Antibody substitutions against a Rid family hydrolase

The target is a Rid family hydrolase from Pseudomonadota, possibly one domain of it: MESDDISLQTECVLNKIKGILESSGYAIDDVIQSRLYLTEIEEWQQVARIHGHYFRDSRPAFTLLHVLPFPEKKMKVAIDIVAKKRQVAINE

The starting antibody Fv is: VH: EVHLVESGGGLVQPGRSLRLSCAASGFTFSRYTMHWVRQAPGKGLEWVSDILAVSNNAGYADSVKGRFTVSRDNAKNSLYLQMNSLRGEDTAIYYCAKESYGNPKKLEVYLDVWGQGTTVTVSS VL: DIQMTQSPILLSASVGDRVTITCRASQSISNYVNWYQQRTNGSPRLLIYAASKLQSGVPSRFSGSGSGTDFTLTINSLQPDDEADYYCQQYGLFSYMTFGAGTRLEIK

This is the structural model for those sequences.
């Protein structure tokens, strides 16, 4: 997170999340919930636009929250997700 | 002056591949989402693909998903479209276009600069 | 995906006329509509964004209106070089961009 640009920060955060999902055997389409935490609420649409590029097909439950500043001074956005795999096969 | 110049079009047989390029100048290419839009002869505009500025996250129309791959090289100010398993319905003029924004406090997204297009003809 | 139904498909009018082209979205899309002009053998050119905002360098005789599902492009006092195809285009947070099928405007 080395840029002051909230759009670039959002791309970086989501790219990291995508990498973590893939290394764990998940895909973006498995995400069922996404929460965005913004220090600058006025910039929400820029963040949501980038977020939407990743989630066009899965369309998770989407929550956007205005938060107090993070310990990292230049950080403007944080994102967490919940992903769920489809249940496998005949028996539980 | 902002310019986009497409190249790489031509005549190809069905099932073959072709790679389109788009050279950008006059703006900071690495800051903008880029798009491919095509137009079949005598038909309207059809959105094909986009790619984000730095993460390279990409989207595709259903008609090309799995066959086309968009990419970019920010060091070369270039956008690419790799087209595999070409079909007759892919015959079109292919435009690259630059995404731009209005009021940052609103969702105002549009394609403000377009290239001249490059023609792809898929025929036996 | 959101479908944009554009009408009329073909419009014929005279210099000086006022014409209206309409687009209907398959679901409510707020004001997330842009309008483009494409002259014969030319590339698309942005005219109107966010339903009603005029792009820099576009003559003020072009205007847009609408919200929700119904959108219009109006050209006041047609000029000869307004002969072109016109396209509406939607966008959104999660939607892929889609274009209307186009309206061919012919000047008599």
């Amino acid at each position: 997170m080395e840029s002051d640009d909230i759009s670039l920060q959002t791309e970086c955060v989501l790219n990291k999340i995508k990498g973590i999902l893939e290394s764990s055997g998940y895909a973006i389409d498995d995400v069922i919930q996404s929460r965005l935490y913004l220090t600058e609420i006025e910039e929400w649409q820029q963040v949501a636009r980038i977020h939407g590029h990743y989630f066009r097909d899965s369309r998770p439950a989407f929550t956007l929250l205005h938060v107090l500043p993070f310990p990292e001074k230049k950080m403007k956005v944080a994102i967490d997700i919940v992903a769920k795999k489809r249940q496998v096969a005949i028996n539980e | 002056e902002v310019h986009l110049v497409e190249s790489g079009g031509g005549l190809v047989q069905p099932g073959r591949s072709l790679r389109l390029s788009c050279a950008a100048s006059g703006f900071t290419f690495s800051r903008y989402t880029m798009h491919w839009v095509r137009q079949a002869p005598g038909k309207g505009l059809e959105w094909v693909s986009d790619i984000l500025a730095v993460s390279n996250n990409a989207g595709y129309a259903d008609s090309v998903k799995g066959r086309f791959t968009v990419s970019r090289d920010n060091a070369k100010n270039s956008l690419y479209l790799q087209m595999n398993s070409l079909r007759g319905e892919d015959t079109a003029i292919y435009y690259c276009a630059k995404e731009s924004y209005g009021n940052p406090k609103k969702l105002e997204v549009y394609l403000d600069v377009w290239g001249q297009g490059t023609t792809v003809t898929v025929s036996s | 995906d959101i479908q944009m139904t554009q009408s009329p498909i073909l419009l014929s009018a005279s210099v000086g006329d006022r014409v209206t082209i309409t687009c209907r979205a398959s679901q409510s899309i707020s004001n997330y509509v842009n309008w483009y002009q494409q002259r014969t053998n030319g590339s698309p050119r942005l005219l109107i964004y966010a339903a009603s905002k005029l792009q820099s360098g576009v003559p003020s005789r072009f205007s847009g209106s609408g919200s929700g599902t119904d959108f219009t492009l109006t050209i006041n006092s047609l000029q000869p070089d307004d002969e072109a195809d016109y396209y509406c285009q939607q966008y959104g947070l999660f939607s892929y961009m889609t274009f209307g099928a186009g309206t061919r405007l012919e000047i008599k």

The site is mostly helical, with nearby loops and one strand residue, Phe62. Initially, CDR-H2 faces target Glu11, His53 and Tyr54, CDR-H3 faces Gln45 and Arg49, and CDR-L3 lies over Gly52, Phe55 and Arg56. Antibody residues are marked VH or VL and numbered sequentially along each chain; unmarked residues are the target's. All structures and outcomes are computed predictions, not measurements.

1. Problem: Is predicted binding worse after VH Ser55→His + VH Asn57→His? Solution: Yes, and the starting design remains the current lead. VH His55 gains a hydrogen bond to Asn15 but loses serine's side-chain bonds to Glu11 and Tyr54, while VH His57 adds contact with His53. Losing the small hydroxyl may be the cost, though the pair cannot be separated here.

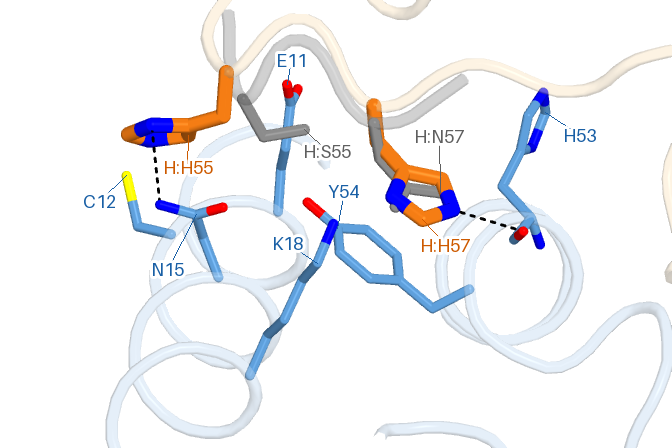
VH Ser55→His + VH Asn57→His near Glu11, Asn15, His53 and Tyr54, with old side chains gray, new ones orange and target residues blue. Throughout, dashed lines are the polar contacts of just the one model drawn; the text counts only contacts that most of the models share.

2. Problem: How would binding shift with VH Glu99→Val? Solution: It is predicted to stay about level, so glutamate stays. Valine gives up the CDR-H3 salt bridge to Arg49 and makes no steady contact. Either the bridge contributes little, or new light-chain contacts with Trp44 and Gln45 compensate.

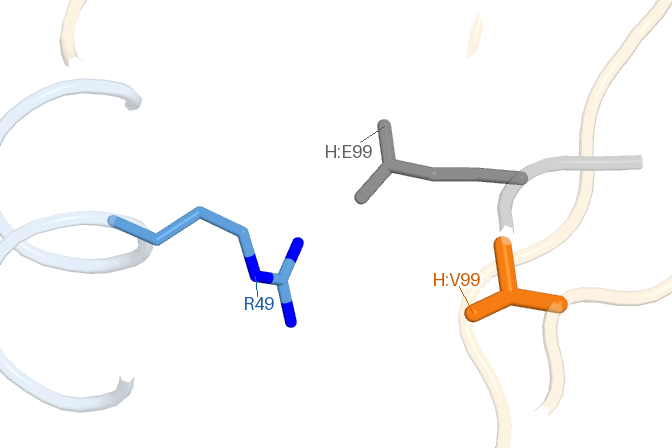
VH Glu99→Val beside Arg49.

3. Problem: Does VL Tyr96→Asn make a better binder? Solution: No, the prediction is much the same, and tyrosine is kept. This CDR-L3 position trades a ring resting against Arg56 for an amide hydrogen-bonded to it, apparently an even exchange.

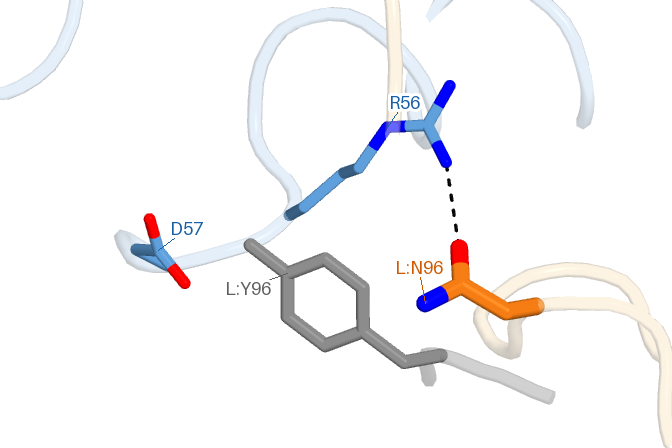
VL Tyr96→Asn with Arg56 and Asp57.

4. Problem: Does VH Asn57→His + VL Phe94→Tyr hurt binding? Solution: No, it is predicted to help, and this becomes the current lead. VH His57 keeps the Tyr54 contact and adds packing and a hydrogen bond with His53. VL Tyr94 still covers Gly52, Phe55 and Arg59, but leaves Arg56. Neither substitution earns the credit alone, although the success of a design with VH His57 casts suspicion on VH His55 in round 1.

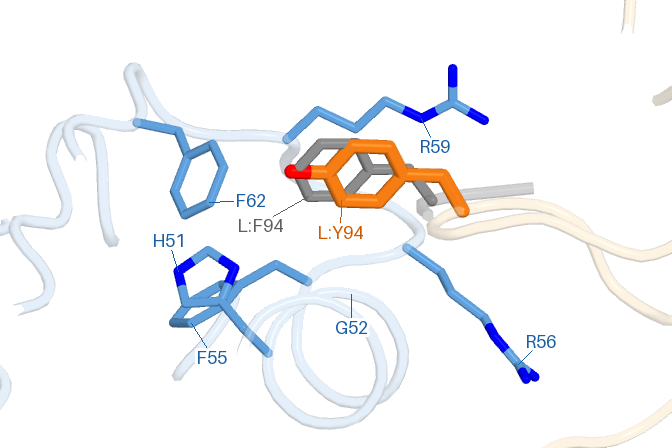
VL Phe94→Tyr among His51, Gly52, Phe55, Arg56, Arg59 and Phe62.

5. Problem: Is predicted binding stronger or weaker with VL Gly92→Glu? Solution: Stronger, and the substitution is carried forward. Neither residue touches the target steadily, but nearby VL Tyr94 gains packing and a hydrogen bond with His51, plus a backbone hydrogen bond with Arg59. Replacing flexible glycine may settle CDR-L3 into a better shape.

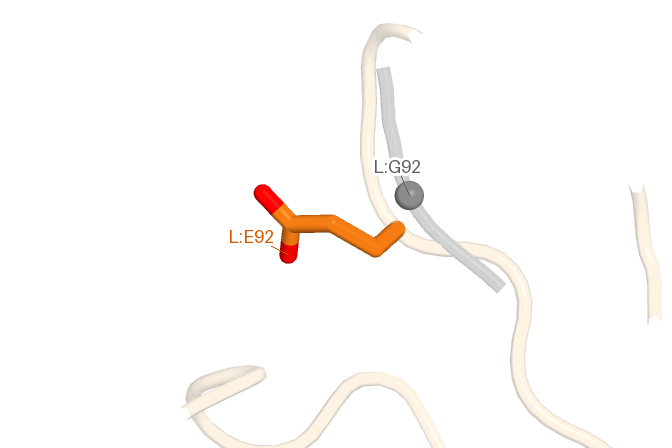
VL Gly92→Glu, with no target residue close enough to draw.

6. Problem: Is there any binding penalty from VL Tyr94→Phe? Solution: Yes, one is predicted, so tyrosine stays. Phenylalanine still meets His51, Gly52 and Phe62, but loses the His51 hydrogen bond and the contacts with Phe55 and Arg56. The residues differ only by a hydroxyl, which probably anchors the ring.

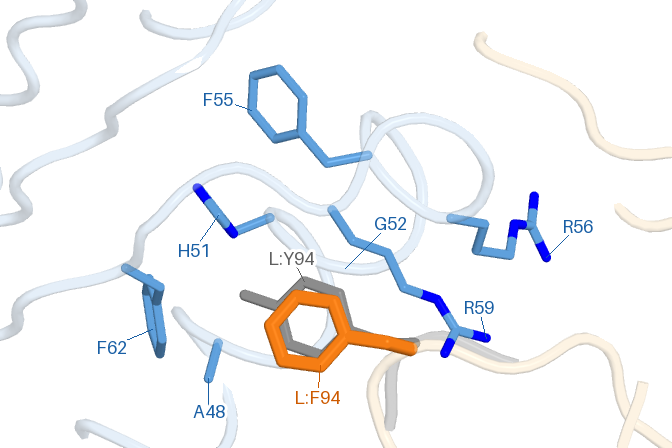
VL Tyr94→Phe near His51, Gly52, Phe55 and Phe62.

7. Problem: Is VH Ala58→Gly + VL Tyr94→Phe a worse binder than the current lead? Solution: Yes, it is modelled as worse and is dropped. VH Ala58 only grazes His53, and glycine has no steady contact. VL Phe94 holds just Gly52 and Phe62. Round 6 shows that losing the hydroxyl is enough for a setback, so glycine's own effect is unclear.

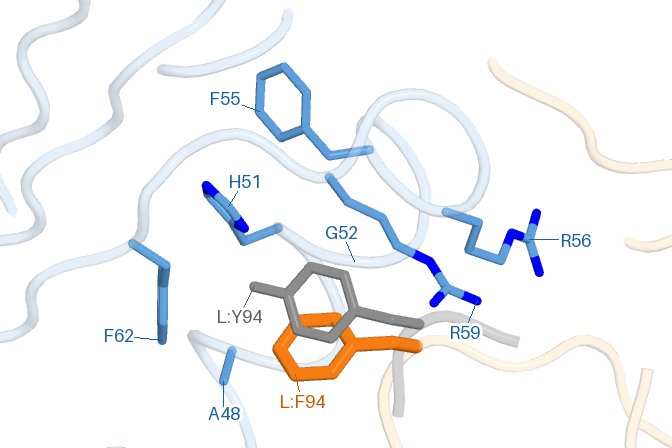
VL Tyr94→Phe, one of this round's substitutions, near His51, Gly52 and Phe62.

8. Problem: How would binding shift with VH Val54→Phe + VH Leu107→Trp? Solution: It is predicted to weaken greatly, and both are discarded. VH Phe54 preserves valine's contacts with Leu8 and Glu11. VH Trp107 keeps Arg49 but loses leucine's packing and backbone hydrogen bond with Gln45. That points toward tryptophan, though this round cannot assign blame.

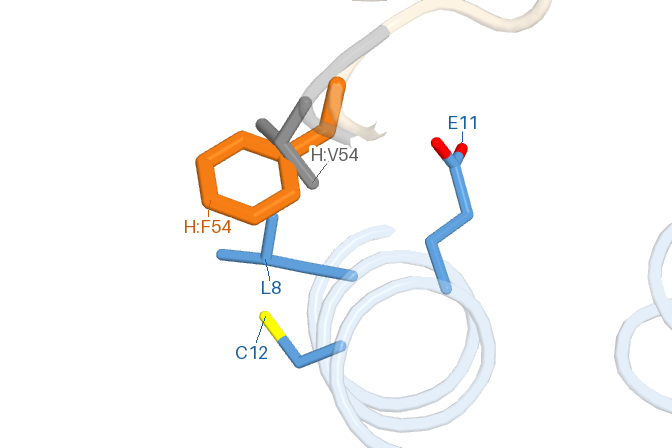
VH Val54→Phe beside Leu8, Glu11 and Cys12.

9. Problem: Does VH Pro104→Lys make a better binder? Solution: Yes, by prediction, and it joins the current lead. Lysine retains proline's backbone hydrogen bond to Gln46 and also lies against that residue. Its long chain may supply useful packing from CDR-H3. Its positive charge could suit nearby Glu43, but no salt bridge appears.

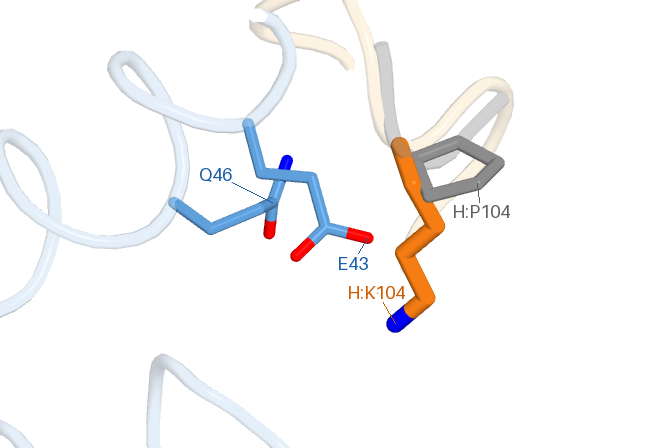
VH Pro104→Lys with Glu43 and Gln46.

10. Problem: Does VH Asn103→Ser hurt binding? Solution: No, it is computed to be essentially neutral, and is not adopted. Asparagine only brushes Gln46, whereas serine makes a backbone hydrogen bond to it. Neighboring CDR-H3 residues already hold Gln46, so another bond may add little.

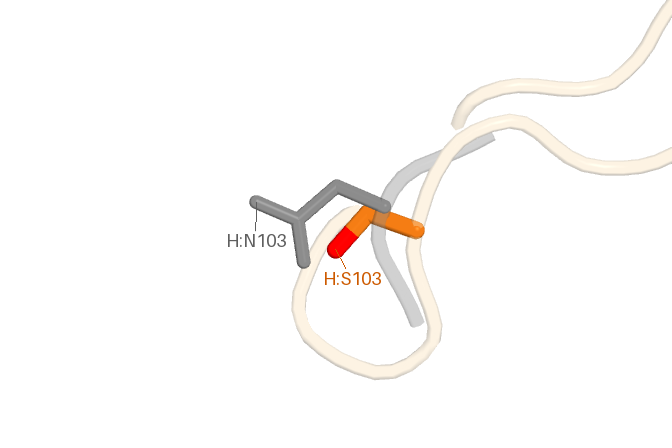
VH Asn103→Ser, with no target residue near enough to show.

11. Problem: Is predicted binding stronger or weaker with VL Tyr94→Gln? Solution: Weaker, so the current lead stands. Glutamine merely skims Gly52, Arg56 and Arg59, giving up the His51 hydrogen bond and the contacts with Phe55 and Phe62. Polarity without a broad ring seems insufficient here.

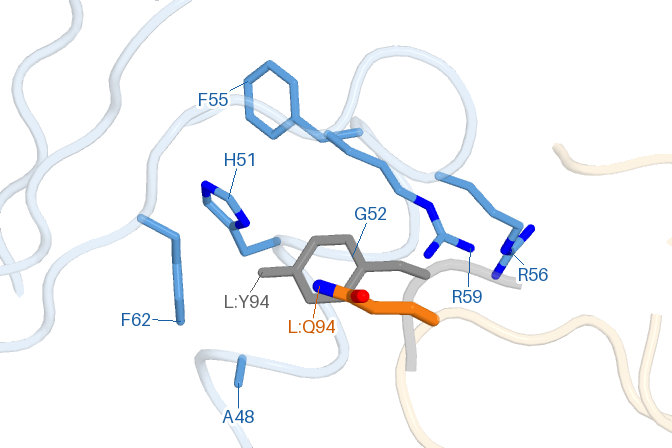
VL Tyr94→Gln near His51, Gly52, Phe55, Arg59 and Phe62.

12. Problem: Is there any binding penalty from VH Val54→Lys? Solution: Yes, a predicted one, and valine stays. Lysine keeps the backbone hydrogen bond to Glu11 but exchanges Leu8 for Cys12, forming no salt bridge. Elsewhere, VH Asp50 loses its bridge to Arg56. A nonpolar side chain probably suits Leu8 better.

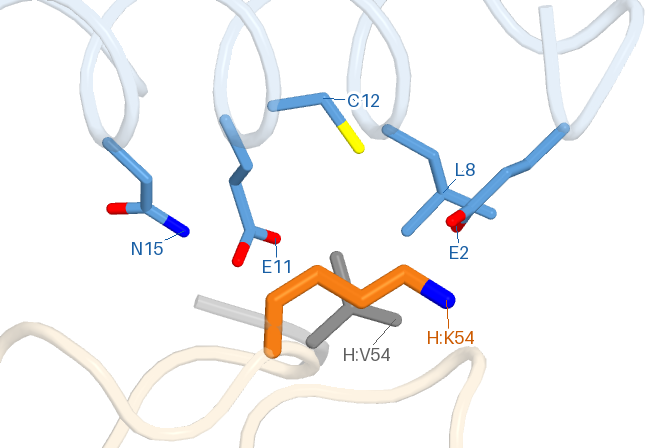
VH Val54→Lys near Leu8, Glu11 and Cys12.

13. Problem: Is predicted binding worse after VH Ser30→Gln? Solution: No, it is about the same, and serine is retained. Both residues make only glancing contact with Leu8, so this CDR-H1 position seems too peripheral for the change to matter.

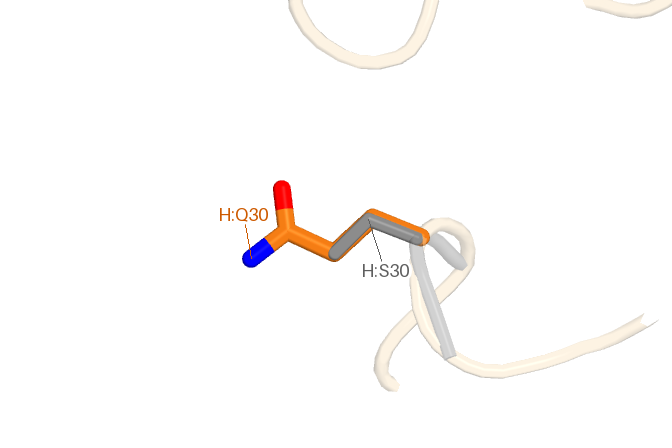
VH Ser30→Gln, with no target residue within drawing range.

14. Problem: How would binding shift with VH Ala53→Asn? Solution: It is expected to weaken, so alanine stays. Asparagine keeps the backbone hydrogen bond to Glu11 and adds contact with Leu8, while VH His57 rearranges its contacts with Lys18 and His53. These changes do not clearly explain the loss, though a polar amide may sit poorly against leucine.

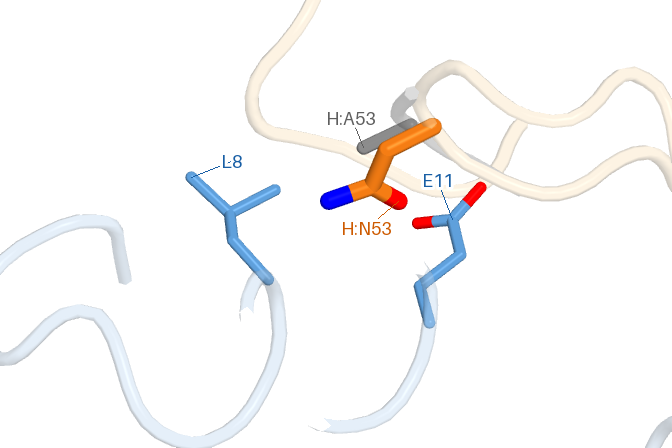
VH Ala53→Asn beside Leu8 and Glu11.

15. Problem: Does VH Asp50→Trp + VH Gly59→Asn make a better binder? Solution: No, a far worse one by prediction, and neither is kept. Tryptophan still touches His53 but loses aspartate's hydrogen bond to it and the salt bridge to Arg56. VH Asn59, like glycine, hardly reaches either residue. Replacing a small acid with a bulky ring is the likelier cause, but is not tested alone.

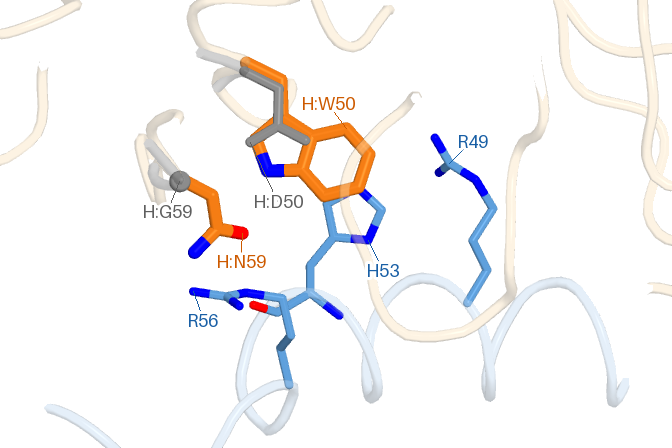
VH Asp50→Trp + VH Gly59→Asn with Arg49, His53 and Arg56.

16. Problem: Does VH Leu107→Trp hurt binding? Solution: Yes, predicted binding suffers badly, and leucine stays. Tryptophan touches Gln45 but loses the backbone hydrogen bond to it and the Arg49 contact. VH Tyr101, VH Lys104 and VH Lys105 also lose contacts, suggesting that the large ring displaces CDR-H3. This substitution alone could account for round 8.

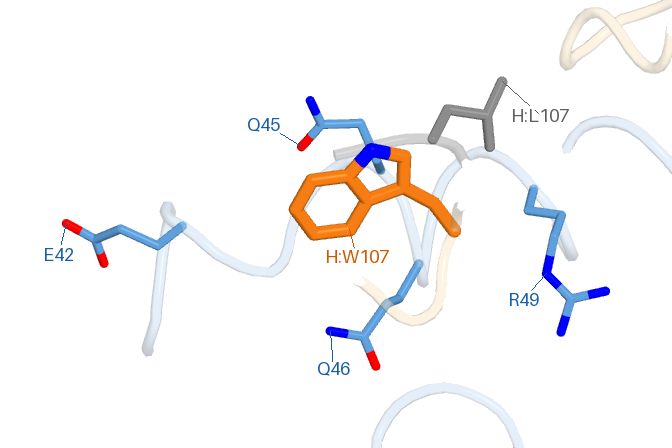
VH Leu107→Trp among Glu42, Gln45, Gln46 and Arg49.

17. Problem: Is predicted binding stronger or weaker with VL Tyr94→Arg? Solution: Weaker, and tyrosine remains. Of tyrosine's partners, arginine keeps only Gly52. A flexible cation probably fits poorly beside Arg56 and Arg59, and like glutamine it lacks an aromatic ring.

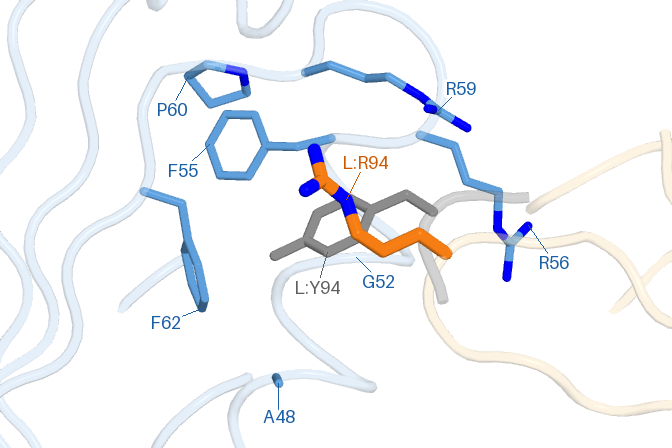
VL Tyr94→Arg near Gly52, Phe55, Arg56, Arg59 and Phe62.

The best design is the lead from round 9, carrying VH Asn57→His + VH Pro104→Lys + VL Gly92→Glu + VL Phe94→Tyr. Its interface is modelled with confidence, and its predicted binding is far better than the starting design's.

Its sequence is: VH: EVHLVESGGGLVQPGRSLRLSCAASGFTFSRYTMHWVRQAPGKGLEWVSDILAVSNHAGYADSVKGRFTVSRDNAKNSLYLQMNSLRGEDTAIYYCAKESYGNKKKLEVYLDVWGQGTTVTVSS VL: DIQMTQSPILLSASVGDRVTITCRASQSISNYVNWYQQRTNGSPRLLIYAASKLQSGVPSRFSGSGSGTDFTLTINSLQPDDEADYYCQQYELYSYMTFGAGTRLEIK

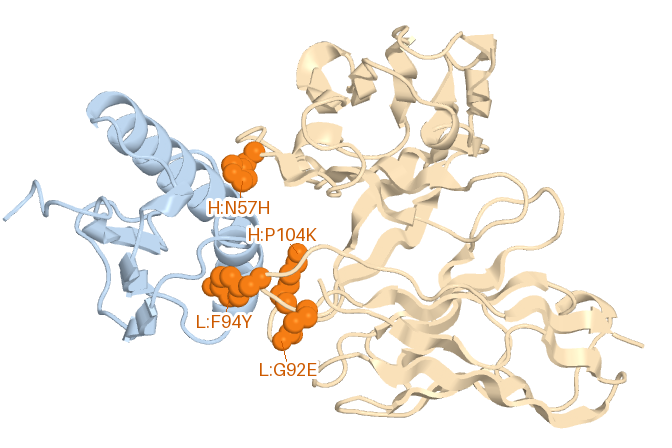
The final complex, with the target pale blue, the binder pale orange and side chains that differ from the start as orange spheres.

Against this target, the predictions favor three areas of contact. The patch around His51, Gly52, Phe55 and Phe62 prefers tyrosine at VL 94, offering both a ring and a hydroxyl; phenylalanine, glutamine and arginine all fall short. Glutamate at VL 92 seems to help indirectly.

Along Leu8, Glu11, His53 and Tyr54, the predictions favor compact CDR-H2 residues, with alanine at VH 53 and valine at VH 54 preferred to asparagine and lysine. VH Leu52 supplies nonpolar contact but is never varied. Paired substitutions give more tentative support to serine at VH 55, histidine at VH 57 and aspartate at VH 50, which pairs with Arg56.

At Gln45, Gln46 and Arg49, the predictions favor CDR-H3 backbone hydrogen bonds, with lysine at VH 104 and leucine at VH 107. VH 30, VH 99, VH 103 and VL 96 each tolerate the one alternative tried. Above all, the predictions argue against tryptophan at VH 107 and, less certainly, at VH 50.